# Mutating a minibinder against a Lactococcus HicB-like antitoxin

The target was the HicB-like antitoxin of toxin-antitoxin system domain-containing protein from Lactococcus.

Target sequence: MSHSIAFPTVISFDDQEKSDYKYLVYIPDLDGYTQGVSLADAIVMARDYIGTFSLDHPLPEAGQVSFKAEDSDVVTLVDIDPDRYRRELDKTPVKKTLTIPSYLNDAGINEGLNFSQTLADAIRDKLHLA

Starting minibinder: MAERKERKKIARKALKYFREALRKLREAIREAKKSGDDEKSEKYLDEALEFFLKKLSENESDSKIIERIREHAAFRLKLLIRELQ

Structure prediction before any mutation:
């Protein structure tokens, strides 16, 4: 069951920016800034900012910081599932010492099987993960 | 209004240096993978982080904005190593 929270996000076109990152992102509840090359990219970058914030800090309640947007600003809600964000970042390999029947070990070696990849694929399939 | 413009200016500069540090780290990791020298990842992280922090220290700005961007950037630089390995 996914658990999402959404933060008001202010995206402004920054004509003073010399690079392609013309869209400045501000998230009032986090007092955080990031950038994007388009409105769509800015939303992706906002979600990434909130996600990284959530790894080291508890997320505040959304909508608790007022901000007076200008007419040219794009104000949107950017959602994130912090638990899913954390899970998708954890690609660090972990060593596991396992025992399997000798005939399966021998067959795998003979066929050049990558045991770690095979195990990871099986777990993904069993749990319906990507 | 003047405060918002100043905060945007500070953020723009810090984000520029962050993008430069990310590019440097990405290129270093990619080159290390071609040569099979993955053991240097911590060195490249330290170099990218040192570059970023040096650039931030050369800019006298609102420390609150800079501190938050610094924290986020340092974390993203560490994650980049894991994503590219």
């Amino acid at each position: 069951m996914s658990h999402s929270i959404a933060f008001p996000t202010v995206i402004s076109f920054d004509d003073q920016e010399k690079s392609d990152y013309k869209y400045l992102v501000y998230i009032p509840d986090l007092d955080g800034y990031t950038q994007g090359v388009s409105l769509a990219d800015a939303i992706v970058m906002a979600r990434d900012y909130i996600g990284t914030f959530s790894l080291d800090h508890p997320l505040p309640e959304a909508g608790q910081v007022s901000f007076k947007a200008e007419d040219s600003d794009v104000v949107t809600l950017v959602d994130i599932d912090p638990d899913r964000y954390r899970r998708e970042l954890d690609k660090t390999p972990v060593k596991k010492t396992l025992t399997i029947p000798s005939y399966l070990n021998d067959a795998g070696i003979n066929e050049g099987l990558n045991f770690s990849q095979t195990l990871a694929d099986a777990i993904r399939d069993k749990l319906h993960l990507a | 209004m003047a405060e918002r413009k100043e905060r945007k200016k500070i953020a723009r500069k810090a984000l520029k240096y962050f993008r430069e540090a990310l590019r440097k780290l990405r290129e270093a990791i990619r080159e290390a993978k071609k040569s099979g020298d993955d053991e240097k990842s911590e060195k490249y992280l330290d170099e990218a982080l040192e570059f970023f922090l040096k650039k931030l220290s050369e800019n006298e700005s609102d420390s609150k904005i800079i501190e938050r961007i610094r924290e986020h950037a340092a974390f993203r630089l560490k994650l980049l190593i894991r994503e590219l390995q």

All structures and effects on binding described here were computed predictions, not measurements.

1. L15Y, in binder helix 1, reduced predicted binding relative to the starting design. The leucine had rested against target Y33, T34 and Q35. Tyrosine kept those neighbours and added a hydrogen bond to the backbone of target Y33, so the contacts did not explain the loss. The larger, more rigid ring may have fitted this surface less comfortably.

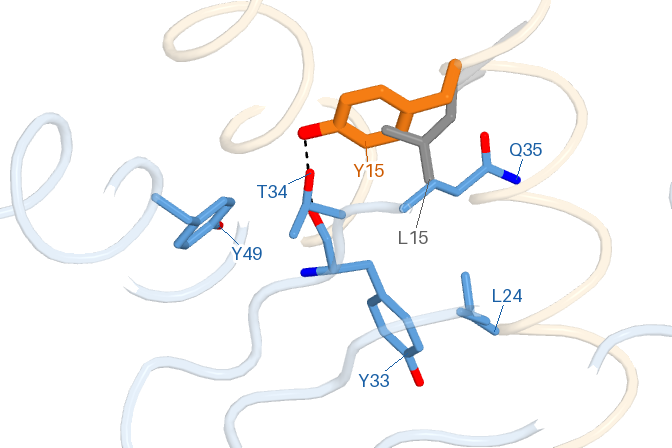
L15Y beside target Y33, T34 and Q35, with the old side chain in gray, the new one in orange and target residues in blue. Throughout, dashed lines are the polar contacts of just the one model drawn; only those that persist from model to model count as bonds in the text.

2. R19S in helix 1, together with R68D in helix 3, scored below the starting design. Binder R19 had formed a salt bridge with target E17 and hydrogen bonds with target S19 and Q35; of these, the short serine kept only the bond to Q35. Binder D68 gave up the arginine's packing against target F53 and brought a negative charge near target D31. Either mutation could have been responsible.

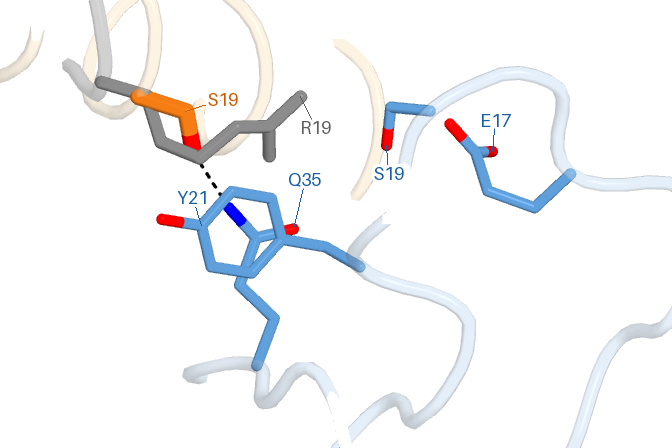
R19S with target E17, S19, Y21 and Q35.

3. Combining R7K in helix 1 with R76L in helix 3 was predicted to be severely damaging. The binder could no longer be placed reliably on the target, leaving its new contacts unknown. Before, binder R7 had paired with target D31 and hydrogen-bonded to target Y33, while binder R76 had paired with target D48. Leucine cannot form a salt bridge, and lysine offers fewer hydrogen bonds than arginine, but their effects could not be separated.

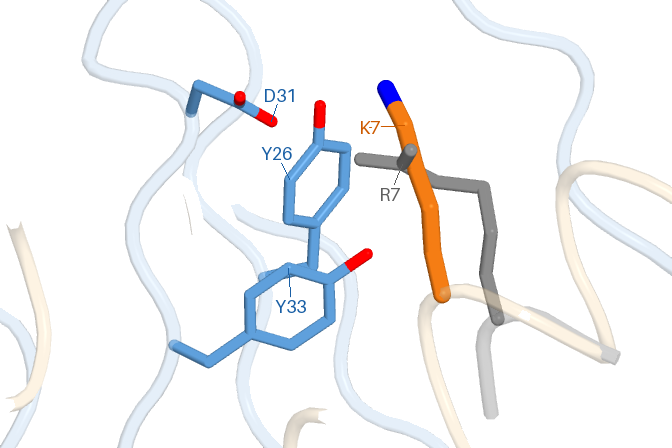
R7K with target Y26, D31 and Y33.

4. R82K, near the end of helix 3, left predicted binding essentially unchanged. Neither side chain made a lasting contact with the target, and the exchange preserved a long, positively charged residue. The starting design remained the running best.

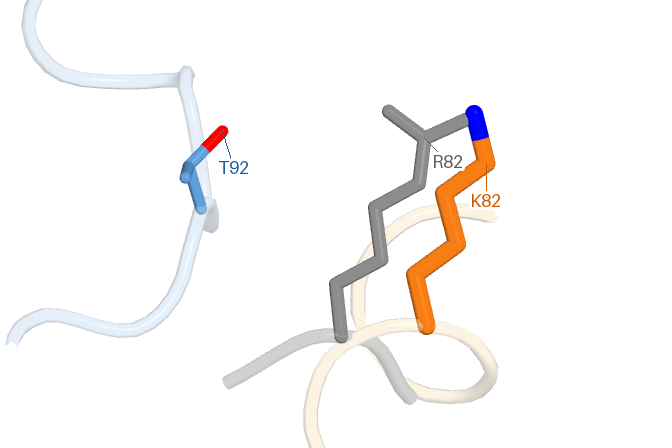
R82K with target T92.

5. A11P in helix 1, paired with R82K, had a strongly negative predicted effect, and no dependable binding arrangement emerged. Because R82K alone had been tolerated, the proline was the likely cause. Binder A11 had sat against target Y33, and proline, which lacks the backbone hydrogen that a helix uses for bonding, may have distorted this part of the binding face.

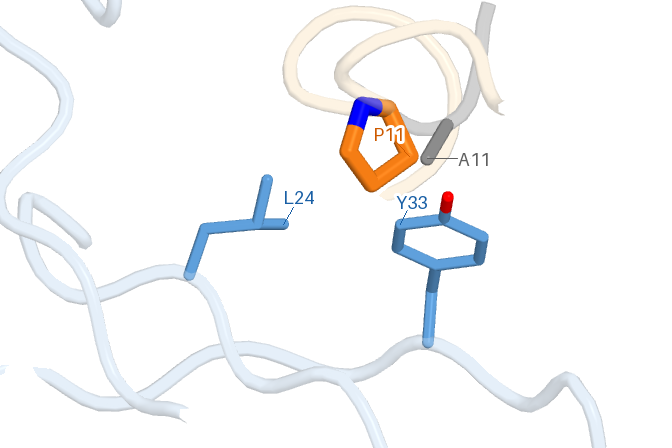
A11P laid onto the earlier design's pose, with target L24 and Y33.

6. K8Q in helix 1 and R76Q in helix 3 were predicted to be tolerated together, with no gain to carry forward. Binder Q8 stayed against target L24 but lost the lysine's hydrogen bond to target S12. Binder Q76 replaced the salt bridge to target D48 with a hydrogen bond, suggesting that a neutral donor could also satisfy this aspartate.

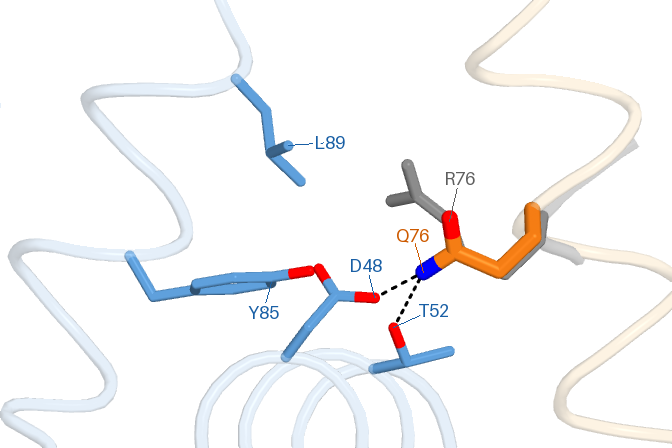
R76Q with target D48, T52, Y85 and L89.

7. The helix 1 pair K8F and R12K scored level with the starting design and was not kept. Binder F8 traded the hydrogen bond to target S12 for broader packing across target L24, Y33 and F67. Binder K12 preserved the salt bridge to target D14, although binder R19 lost its own to target E17. Gains in packing may have offset the polar losses.

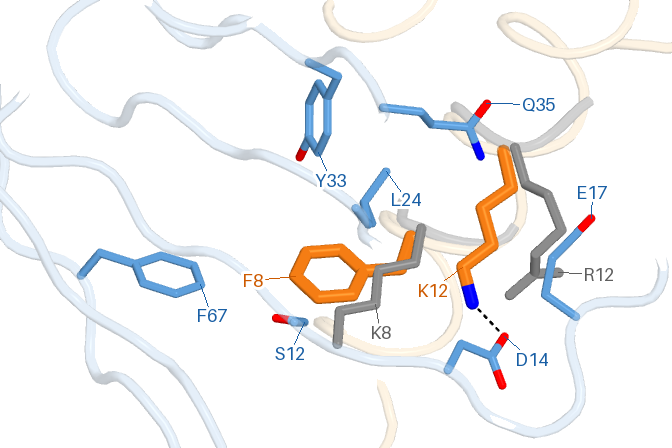
R12K and K8F with target S12, D14, E17, L24, Y33 and F67.

8. L15R with R76E was predicted to destabilize the complex greatly. The resulting model was too uncertain to read contacts from, but the earlier ones suggested two problems. Arginine put a charge where binder L15 had packed against target Y33, T34 and Q35, and glutamate put an acid where binder R76 had met the acidic target D48.

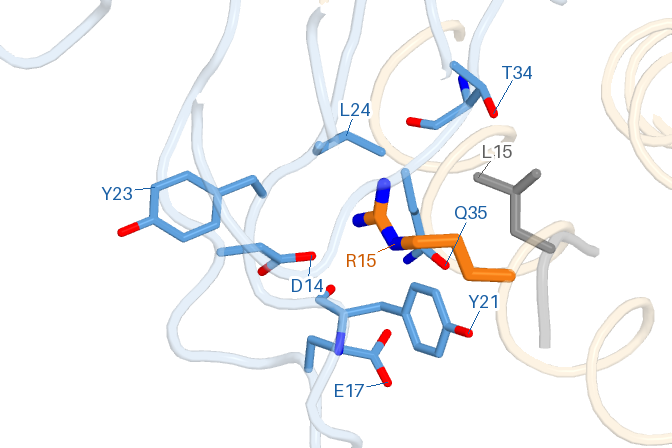
L15R laid onto the earlier design's pose, with target residues including L24, T34 and Q35.

9. H72Y and R82I, both in helix 3, improved predicted binding. Binder H72 had packed against target Y49 and T52 and hydrogen-bonded to the latter. Tyrosine kept the packing and reached further, bonding instead to target T34 and D48, while binder I82 only grazed target K91. The tyrosine's contacts were more conspicuous, but this design alone could not assign the credit. Both mutations were carried into the new running best.

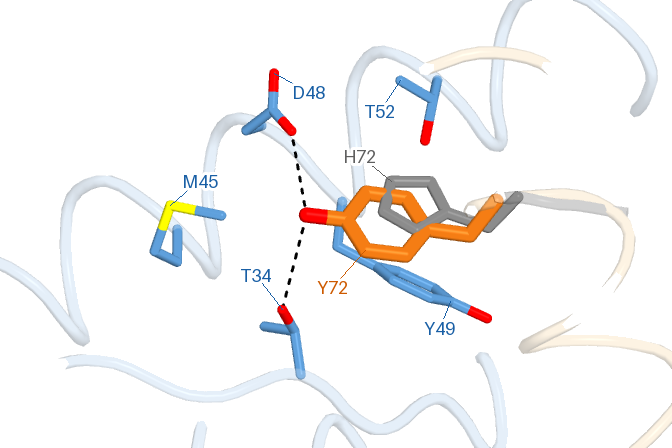
H72Y with target T34, D48, Y49 and T52.

10. Adding K64R in helix 3 made no appreciable difference to predicted binding. The lysine had only brushed target D31, whereas arginine packed against it and formed a salt bridge. Such a pair may earn little when both partners are otherwise well hydrated, and the mutation was not retained.

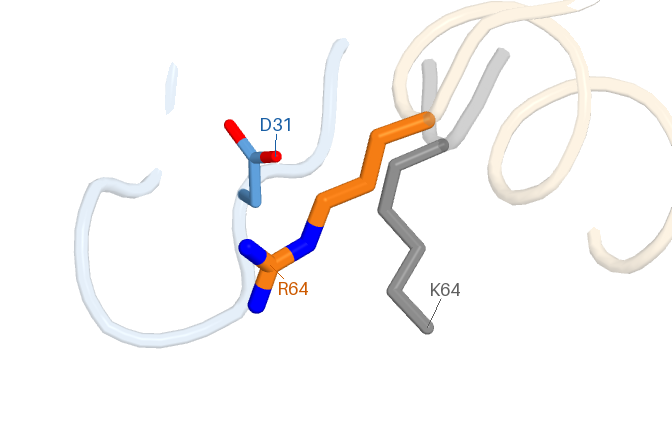
K64R with target D31.

11. E83R, at the end of helix 3, scored about the same as design 9, which remained the running best. The glutamate had had no consistent partner, and arginine gained a salt bridge to target D48. Meanwhile, binder Y72 lost its hydrogen bond to that aspartate and binder R76 lost its packing against it, as though the side chains were competing for one partner.

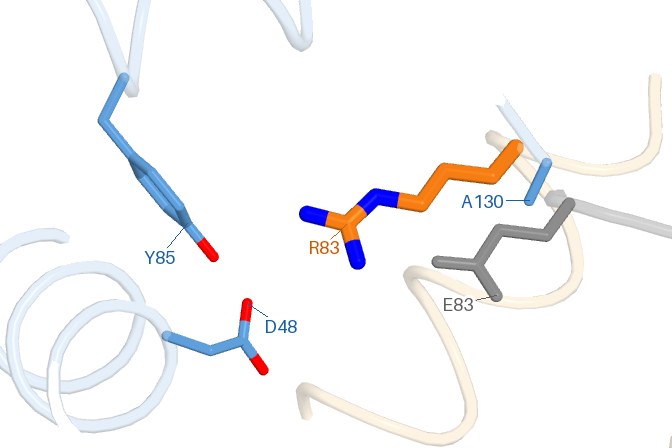
E83R with target D48, Y85 and A130.

12. Y72H, which restored the original histidine, was predicted to be advantageous. Binder H72 packed against target Y49 and T52 without the tyrosine's hydrogen bonds. Binder R76 and L79 now settled against target T52, and L79 also met target L55, so the smaller ring may have let helix 3 sit better. This design became the running best. It differed from the start only by R82I, which identified that mutation as the source of the gain, although the contacts did not reveal why.

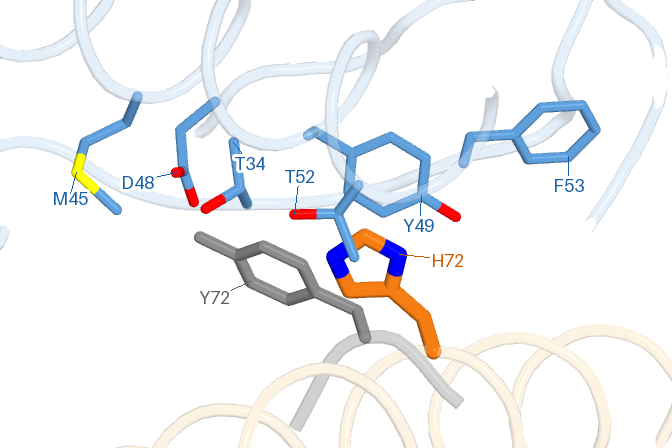
Y72H with target T34, D48, Y49 and T52.

13. R76I sharply reduced predicted binding. The arginine had paired with target D48 and leaned on target T52, whereas isoleucine held no persistent contact, and binder L79 also came away from target T52 and L55. Alongside the earlier glutamine, leucine and glutamate variants, this single mutation suggested that position 76 needed a side chain able to donate a hydrogen bond to the aspartate.

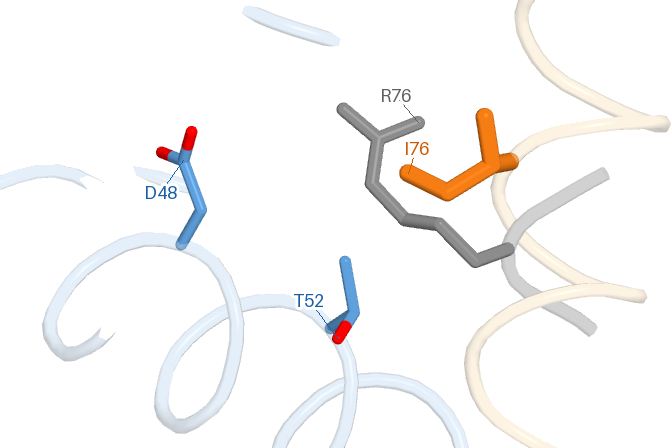
R76I with target D48 and T52.

14. E83R, now made with histidine at binder position 72, scored far below the running best. Binder E83 had lain close to target D48, an apparently unfavorable meeting of like charges, and arginine replaced this with a hydrogen bond to target Y85. These contacts did not account for the drop. The same mutation had been tolerated alongside binder Y72, so its effect depended on the rest of the binder.

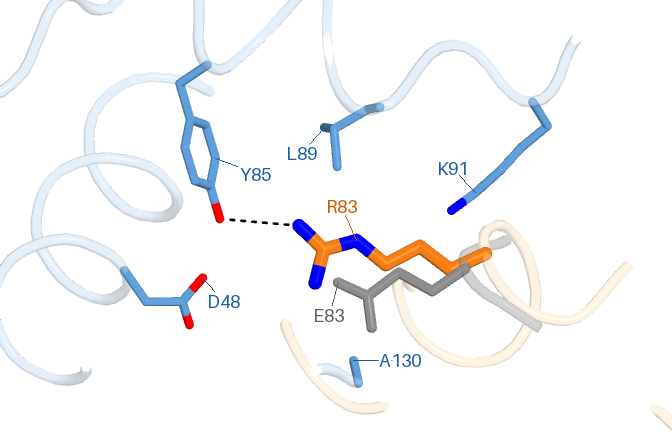
E83R, with the old binder laid onto the new pose, near target D48, Y85 and L89.

15. For R19I in helix 1 plus L79F in helix 3, the predicted effect was strongly negative. Binder I19 lay against target Y21 and Q35 but could not reproduce the arginine's salt bridge or hydrogen bonds. Binder F79 met target L89 instead of T52 and L55, and binder L15 lost contact with target Y33. The polar losses at position 19 echoed design 2, though neither design isolated them.

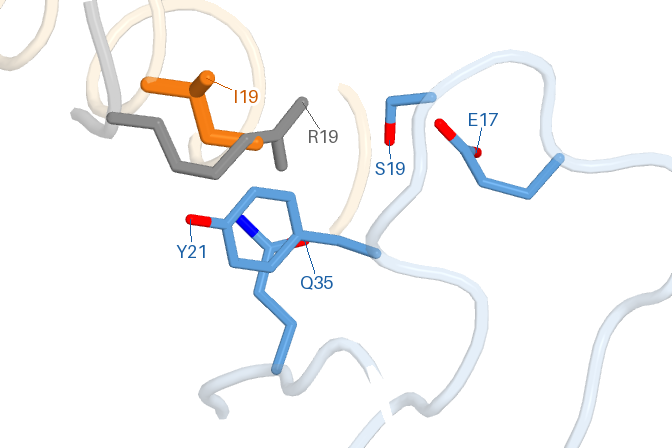
R19I with target E17, S19, Y21 and Q35.

16. F75P, in helix 3, was predicted to be tolerated but did not displace the running best. Phenylalanine had covered target T52, L55 and D56, and proline retained only T52. New packing of binder R76 against target D48 and binder L79 against target L89 may have compensated. Even so, this was a surprising result for a proline in a helix.

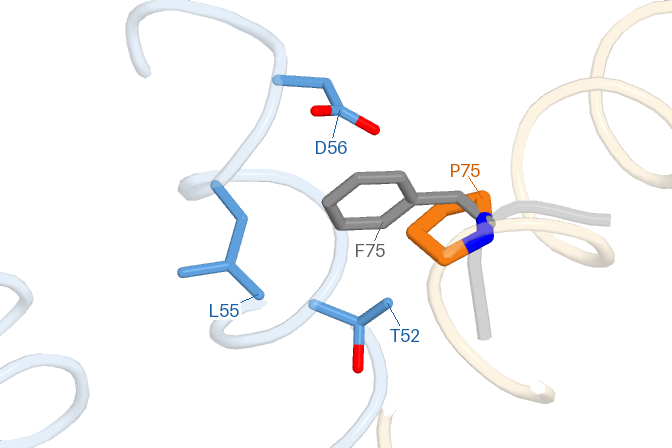
F75P with target T52, L55 and D56.

17. With R68K, predicted binding was effectively unchanged, and design 12 stayed the running best. In that design, binder R68 made only glancing contact with target L30, D31, Y49 and F53. Lysine rested against target D31 and kept a positive charge beside it, so there was probably little to lose.

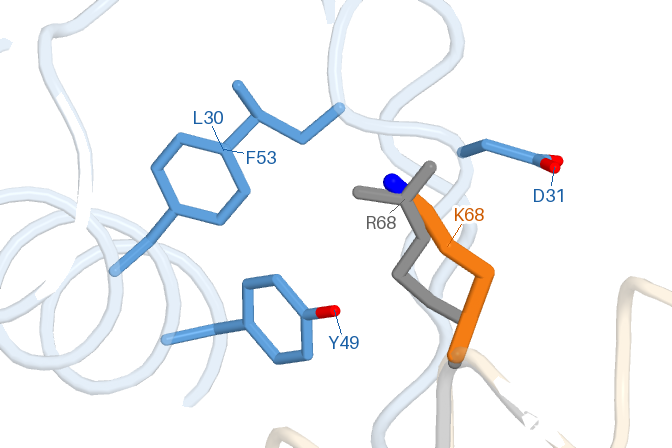
R68K with target L30, D31, Y49 and F53.

18. K8E combined with H72Y was predicted to destabilize the complex. Binder E8 still touched target L24 but lost the lysine's hydrogen bond to target S12 and salt bridge to target E70, from which binder R4 also parted. Binder Y72 regained its bond to target T34. Tyrosine had already scored below histidine in this background, so the glutamate's share of the loss was uncertain.

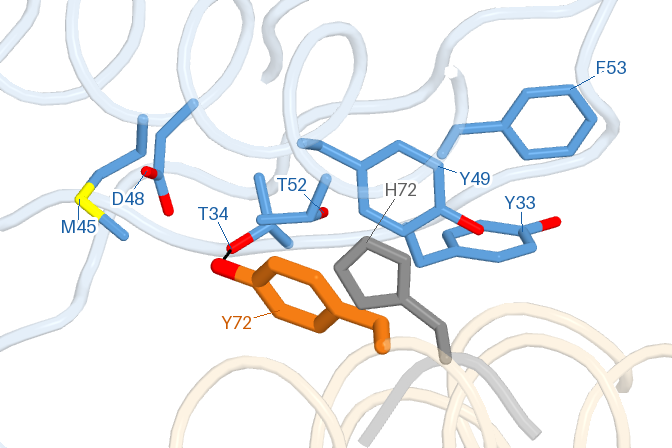
H72Y with target T34, D48, Y49, T52 and F53.

19. K8E together with E83R greatly reduced predicted binding. Binder positions 4 and 8 again lost their salt bridges to target E70, consistent with repulsion by the new glutamate. Binder R83 paired with target D48, hydrogen-bonded to target Y85 and packed against target L89, yet this did not rescue the design. Since E83R alone had been very damaging, the loss could not be pinned on K8E.

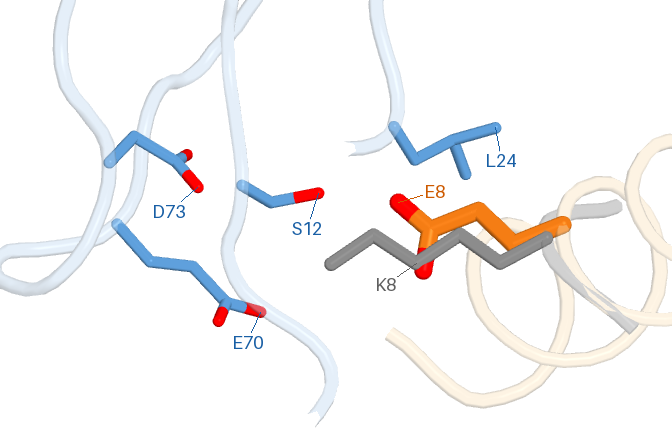
K8E with target S12, L24, E70 and D73.

The best design overall was design 12, carrying only R82I. It scored far above the start, and its interface was predicted with confidence.

Final sequence: MAERKERKKIARKALKYFREALRKLREAIREAKKSGDDEKSEKYLDEALEFFLKKLSENESDSKIIERIREHAAFRLKLLIIELQ

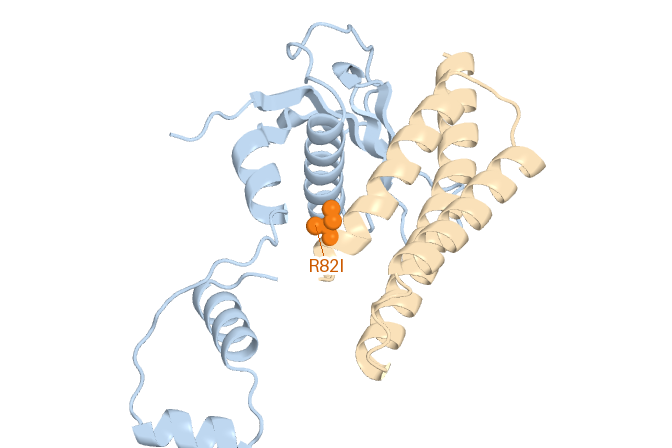
The final complex, with the target in pale blue, the binder in pale orange and the R82I side chain as orange spheres.

The predictions favored a binder that met this acidic target with positive side chains arranged around compact hydrophobic ones. On helix 1, binder R4 paired with target E70 and D73, binder R7 with target D31, binder K8 with target E70, binder R12 with target D14, and binder R19 with target E17. Binder A11 and L15, joined by I65 from helix 3, packed against target Y33. In paired mutations, position 8 accepted glutamine or phenylalanine and position 12 accepted lysine.

On helix 3, the predictions favored histidine over tyrosine at position 72, against target Y49 and T52, and a hydrogen-bond donor such as arginine or glutamine at 76, facing target D48. Binder F75 and L79 covered target T52 and L55, although the ring at 75 was dispensable. Isoleucine was preferred to arginine or lysine at 82, despite having no firm target contact.

The clearest mutations to avoid were L15Y, R76I and, alongside binder H72, E83R, with A11P very likely among them. Designs that replaced binder R7 or R19, put arginine at 15 or phenylalanine at 79, or introduced an acid at 8, 68 or 76 also scored lower, though always with a second mutation present. An extra hydrogen bond or salt bridge was not in itself a reliable sign of improved predicted binding.